Biochemist: A phenylalanine on one of the target's helices stands out at this site. The target is a DUF559 domain-containing protein from Microbacterium, possibly just one domain, and the binder is a nanobody, numbered sequentially.

Target: MTAELPEPVLNYDVTDNAGRFLACIDLAYPDAKIAIEYMGQHHGKQYARDVERVERLRAAGWIVIQVSSTLLFTTPNELVARVRTALLSRGWKG

Starting nanobody: QVQLQESGGGLVQAGGSLRLSCAASGSLDSSHSMGWYRQAPGKQREFVAISIEGLKLYAGSVKGRFTISRDNAKNTVYLQMNSLEPEDTAVYYCNVYVGGRNYWGQGTQVTVSA

Structure prediction before any mutation:
Amino acid sequence: MTAELPEPVLNYDVTDNAGRFLACIDLAYPDAKIAIEYMGQHHGKQYARDVERVERLRAAGWIVIQVSSTLLFTTPNELVARVRTALLSRGWKG
Amino acid sequence: QVQLQESGGGLVQAGGSLRLSCAASGSLDSSHSMGWYRQAPGKQREFVAISIEGLKLYAGSVKGRFTISRDNAKNTVYLQMNSLEPEDTAVYYCNVYVGGRNYWGQGTQVTVSA
């Protein structure tokens, strides 16, 4: 039986083992360590900061699902499929 | 096959709020994407917000100020717009993704005065 995805936590602050701030995640499933990030049309320096942020999250064990405007317009159900797969991989019962 | 009707646009002063509504014809459920785009004069149409299967995503420029919600029983999606700025001035379009196709409304004008 397939249900809607569980409601994510908004604006979730992630810290490392030393208590240092790593990132604020717009949409998160903290128990499963899943982050959903909308990637706007940024180039140059903002892009580099976004890459470093994603790397910090992944190093801390987070699955980071990056979402573009193109994906949302052309295949929005693919986003849902990726989130569902990540949740199931982390023990969610669908 | 899907017809969309926006309402709720208008003129508002900066810092104000508006709520847009979009009613869709046909039979929709949570698996179908419903969302909002906008186009300001001289700019390309840009993504604002989407609701699909319990997920709600926002463009960075509106995050924290706009809230999307939907009533699947009424085939209606809403956009609550708070803390409006002059830069939010645009025609706002309702969008639905159904059966591999995007459907659009005619748009509703939102004008935010300084």

Structural biologist: That residue is F73, near the target's L72 and P76. The site also includes strands and an acidic N-terminal loop. All structures and outcomes here are computed by a model, and none is measured.

Biochemist: What does the first trial, S31L in the binder's CDR1, do?

Structural biologist: It is predicted to be harmless. The backbone hydrogen bond to the target's N77 disappears and leucine finds no stable partner, so that bond seems dispensable. The starting design remains the baseline.

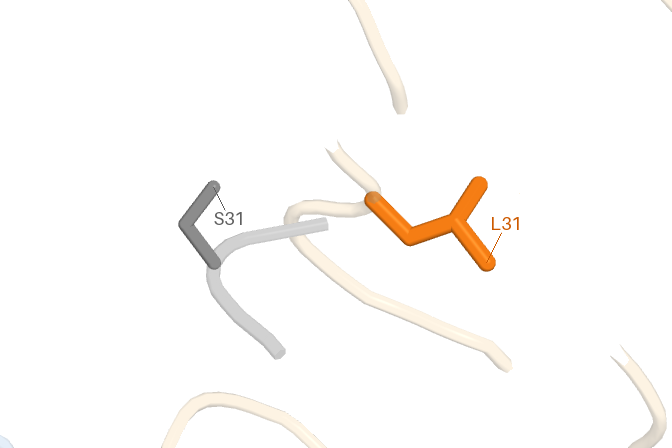
S31L, with the old binder overlaid on the new pose, shows the old side chain in gray and the new in orange, with no target residue (blue in these close-ups) near enough to draw. Throughout, dashed lines are the polar contacts of just the one model drawn; the description keeps to bonds found in a majority of the models.

Biochemist: And E53D/Y97H, in CDR2 and CDR3?

Structural biologist: Predicted binding is stronger, and both swaps enter the baseline. The shorter aspartate keeps the salt bridge to the target's R84 and the packing on V80, although it sits near the like-charged E4. Histidine, like tyrosine, hydrogen-bonds to the target's T74 backbone and rests on T74 and P76. The binder's Y37 also gains contact with F73. This trial cannot divide the credit between the swaps.

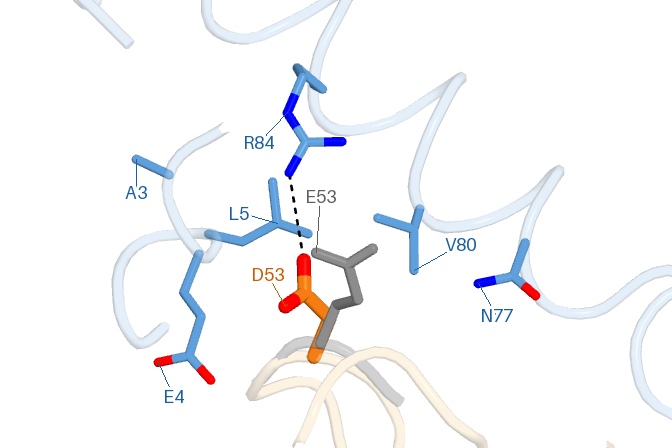
E53D is shown with the target's E4, L5, V80 and R84.

Biochemist: What about I50E in CDR2?

Structural biologist: That is computed to be highly unfavorable. Isoleucine packs against the target's L72, whereas with glutamate the model finds no reliable binding mode. Burying a charge against leucine is probably too costly, and I50 stays.

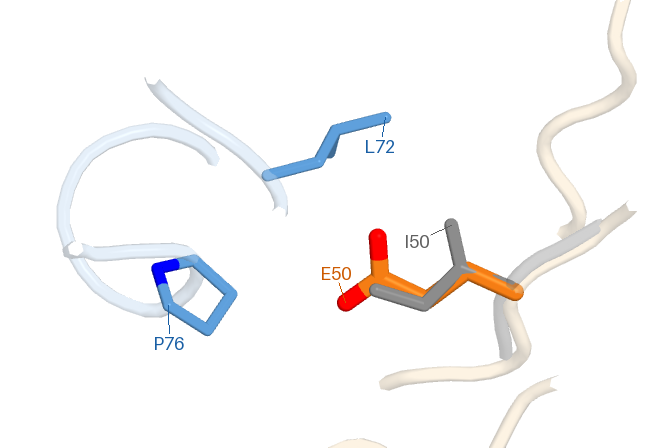
I50E, overlaid on the earlier pose, is shown with the target's L72 and P76.

Biochemist: How does I52T fare in the same loop?

Structural biologist: It is predicted to be harmful, so I52 stays. Isoleucine spans the target's P76, N77 and V80, while threonine reaches only V80. The smaller, more polar side chain apparently covers this helix less well.

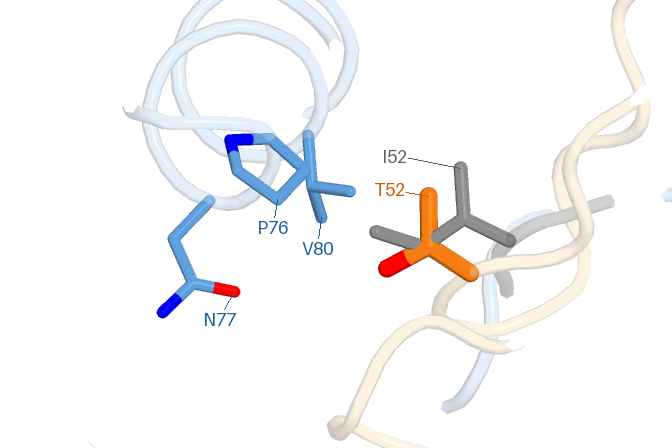
I52T is shown with the target's P76, N77 and V80.

Biochemist: And L57F, further along CDR2?

Structural biologist: The nanobody is more likely to bind, by the model, and F57 joins the baseline. Leucine touches the target's L27 and V67. Phenylalanine keeps those and adds I36, L72 and L79, suggesting that the ring fills a hydrophobic pocket between strands and helices.

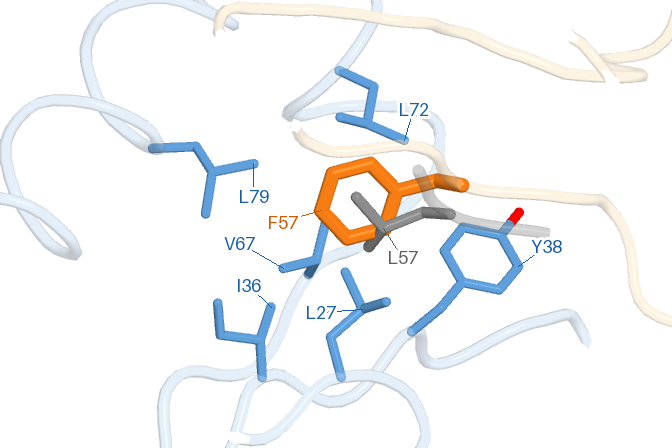
L57F is shown with the target's L27, I36, V67, L72 and L79.

Biochemist: What happens with N102F in CDR3?

Structural biologist: Predicted binding is much weaker, so N102 stays. Asparagine lies against the target's F73 and hydrogen-bonds to its backbone. Phenylalanine yields no trustworthy complex, perhaps because it is bulkier and its side chain cannot make that bond.

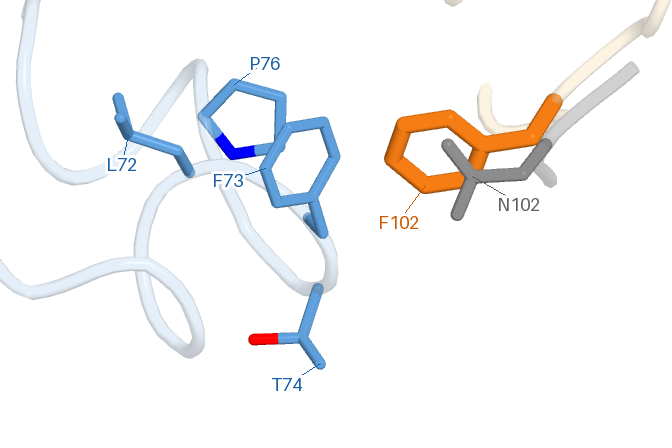
N102F is shown with the target's L72, F73, T74 and P76.

Biochemist: Does S30G in CDR1 matter?

Structural biologist: Predicted binding is essentially unchanged, and the baseline keeps serine. It only grazes the target's E4 here, so little seems lost when glycine makes no lasting contact.

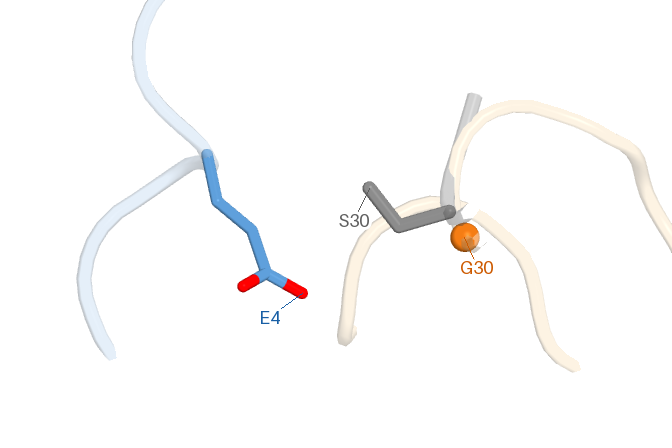
S30G is shown with the target's E4.

Biochemist: Back in CDR2, what does D53P do?

Structural biologist: It is predicted to be very harmful, and D53 stays. Aspartate forms a salt bridge with the target's R84 and a hydrogen bond to the L5 backbone. Proline loses both and merely brushes E4, L5 and V80. Lacking a charge and a backbone NH, it probably cannot anchor the loop as either acidic residue does.

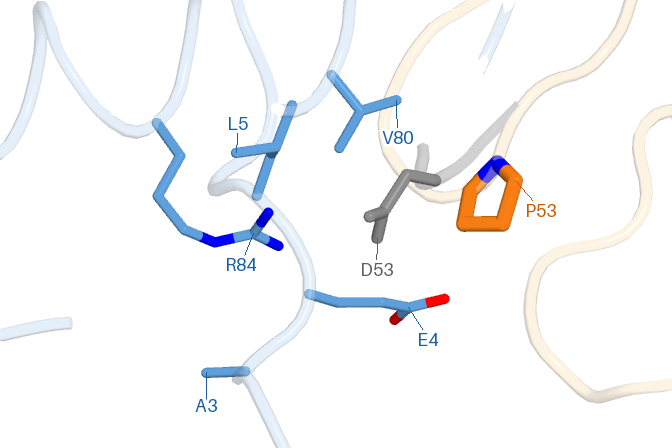
D53P is shown with the target's E4, L5, V80 and R84.

Biochemist: And S33E in CDR1?

Structural biologist: The design is far less likely to bind, by the model, so S33 stays. Serine sits against the target's P76, and glutamate leaves the model without a dependable pose. A long, charged side chain may not fit this nonpolar spot.

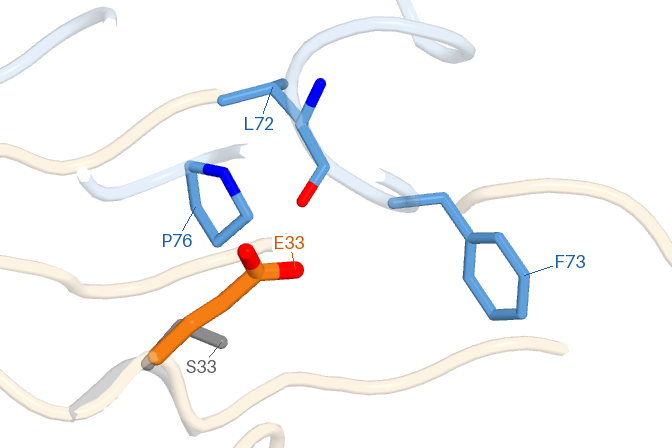
S33E, overlaid on the earlier pose, is shown with the target's L72, F73 and P76.

Biochemist: How about L55V in CDR2?

Structural biologist: That swap is computed to be strongly unfavorable and is dropped. Leucine reaches the target's L5, P8 and I36, but valine retains only L5. Its shorter shape, branched close to the backbone, seems a poor match for this hydrophobic patch.

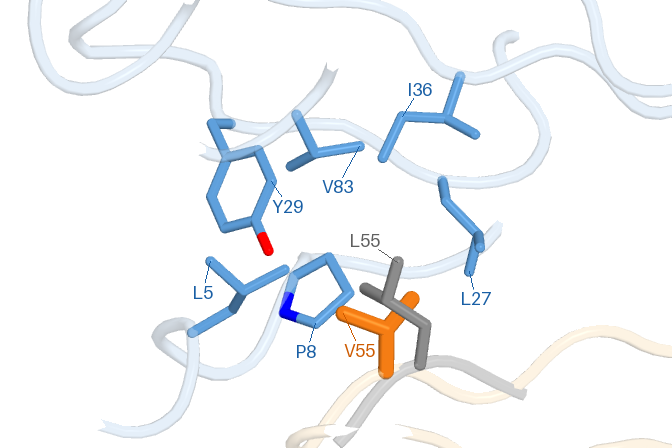
L55V is shown with the target's L5, P8, L27 and I36.

Biochemist: What comes of Y58R, also in CDR2?

Structural biologist: Predicted binding is weaker, so Y58 stays. Either side chain only skims the target's Y38. The binder's G54 loses a backbone hydrogen bond to the target's E4 while S30 gains a bond to it, leaving no clear explanation.

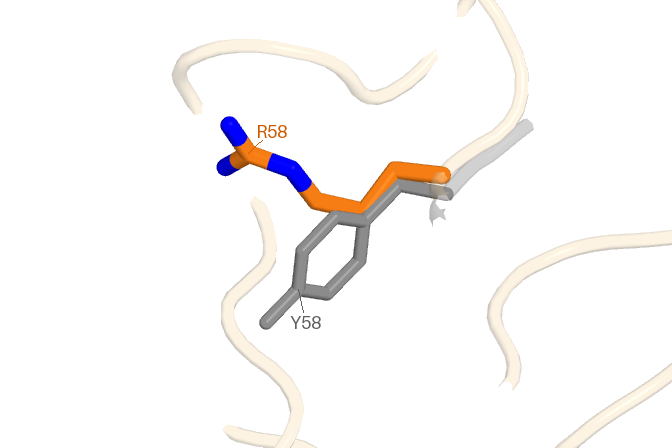
Y58R is shown with no target residue near enough to draw.

Biochemist: And G54R in that loop?

Structural biologist: It is predicted to be helpful, and the baseline takes it up. Glycine offers only a backbone hydrogen bond to the target's E4. Arginine forms salt bridges with E4 and E7 and lies along P6 and E7. Its positive charge plausibly complements this acidic loop and may ease the repulsion between the binder's D53 and the target's E4.

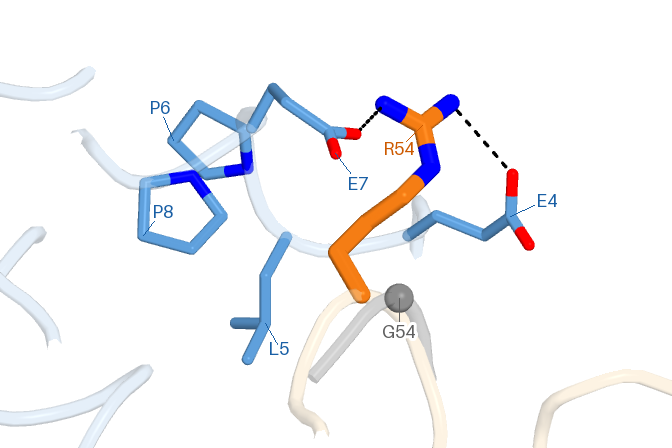
G54R is shown with the target's E4, P6 and E7.

Biochemist: What does Y58L do?

Structural biologist: This one is computed to be neutral, and the baseline keeps tyrosine. Leucine likewise makes only glancing contact with the target's Y38, so the aromatic ring appears unnecessary.

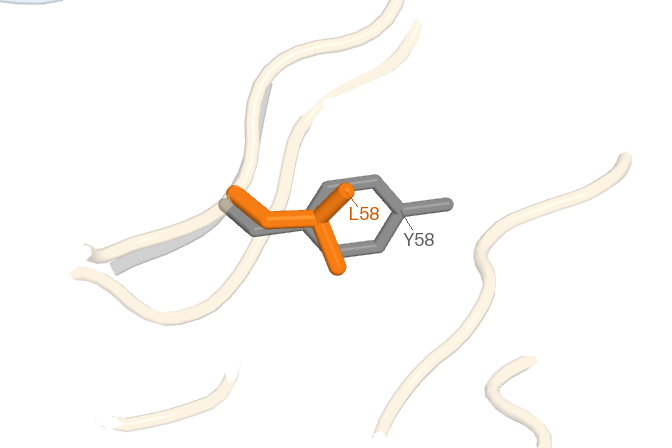
Y58L is shown with no target residue near enough to draw.

Biochemist: How does N102K fare in CDR3?

Structural biologist: Binding is less likely, by the model, and N102 stays. Lysine still leans on the target's F73 but loses the hydrogen bond to its backbone, as does the binder's H97. Together with N102F, this suggests a need for a compact hydrogen-bonding side chain.

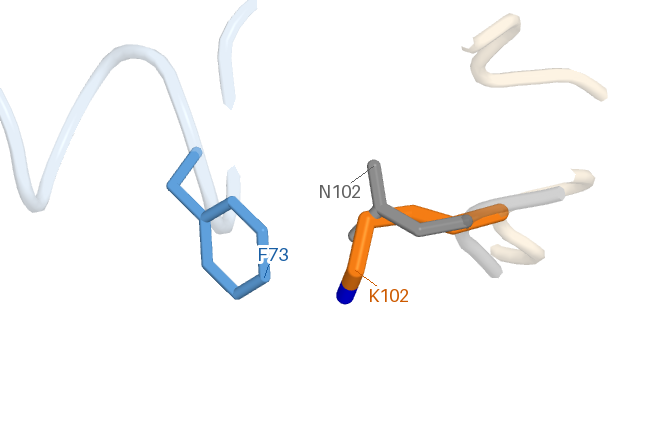
N102K is shown with the target's F73.

Biochemist: What about L55Y in CDR2?

Structural biologist: It is computed to be unfavorable, so L55 stays. In this baseline, leucine contacts the target's L5, L27 and L79. Tyrosine gives up L79 but adds P8, I36 and Y29, hydrogen-bonding to the last. Meanwhile the binder's D53 loses its bond to the target's L5 backbone, and R54 gains one. The ring may shift the loop at a cost the added contacts cannot repay.

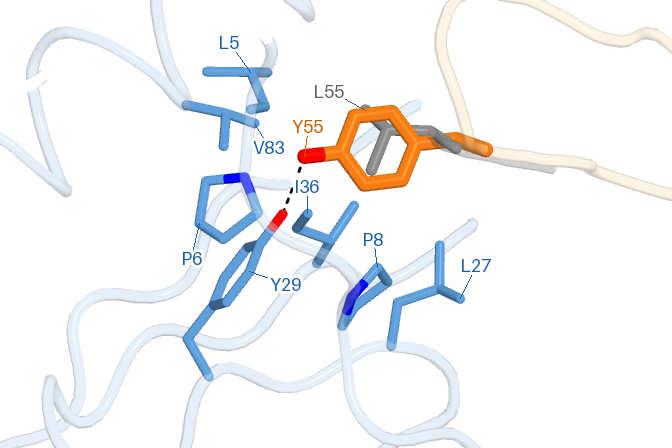
L55Y is shown with the target's L5, P8, L27, Y29 and I36.

Biochemist: And L55I/H97N, in CDR2 and CDR3?

Structural biologist: Predicted binding is far weaker, and neither swap is kept. Isoleucine retains leucine's partners and adds the target's V83. Asparagine keeps histidine's current hydrogen bond to the F73 backbone and the contact with P76, but loses T74. These modest changes do not explain so large a drop, and neither swap can be blamed alone.

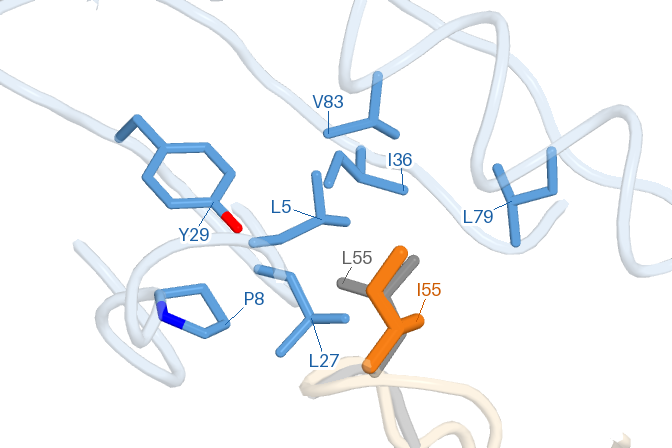
L55I is shown with the target's L5, L27, L79 and V83.

Biochemist: What does reverting with H97Y do?

Structural biologist: It is predicted to be harmless, and the baseline keeps histidine. Both rings rest on the target's T74 and P76, and the hydrogen bond moves from the F73 backbone to that of T74. This hints that E53D supplied the earlier paired gain, though the surrounding binder has since changed.

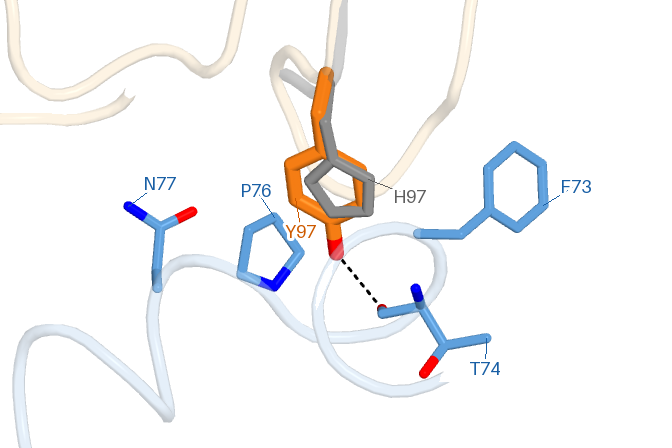
H97Y is shown with the target's F73, T74 and P76.

Biochemist: Which design comes out best overall?

Structural biologist: The one carrying E53D/G54R/L57F/Y97H. Its predicted binding is much stronger than that of the starting design, and the model is confident in its interface.

Final nanobody: QVQLQESGGGLVQAGGSLRLSCAASGSLDSSHSMGWYRQAPGKQREFVAISIDRLKFYAGSVKGRFTISRDNAKNTVYLQMNSLEPEDTAVYYCNVHVGGRNYWGQGTQVTVSA

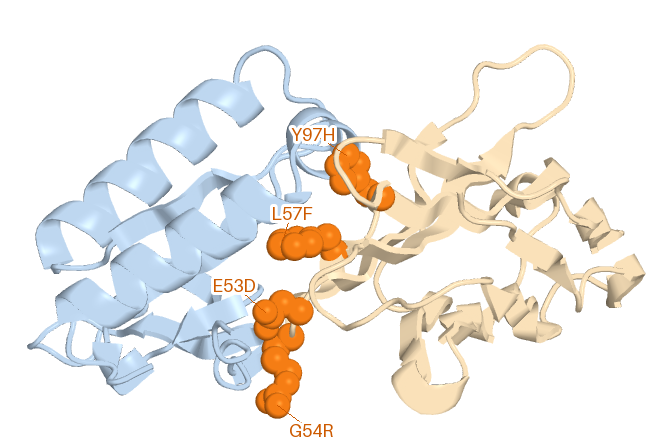
The final complex shows the target in pale blue, the binder in pale orange and the side chains that differ from the start as orange spheres.

Biochemist: So what does this target want from a binder?

Structural biologist: The predictions favor a CDR2 that combines hydrophobic fit with matched charges. Binder positions 50 and 52 suit isoleucine against the target's helices, 55 suits leucine, and 57 suits phenylalanine in the pocket lined by L27, I36, V67, L72 and L79. An acidic residue at 53 pairs with the target's R84, and arginine at 54 with E4 and E7.

Around the target's F73 and P76, they favor a small residue at binder position 33, histidine or tyrosine at 97, and asparagine at 102. The framework adds F47 against the target's L72, W104 against F73 and K63 paired with D26, though these are untested. Binder positions 30 and 31 appear tolerant.

The predictions argue against glutamate at 33 or 50, threonine at 52, proline at 53, arginine at 58, and long or bulky side chains at 102. At 55 both valine and tyrosine fall short of leucine, so shape seems to matter there more than added contact.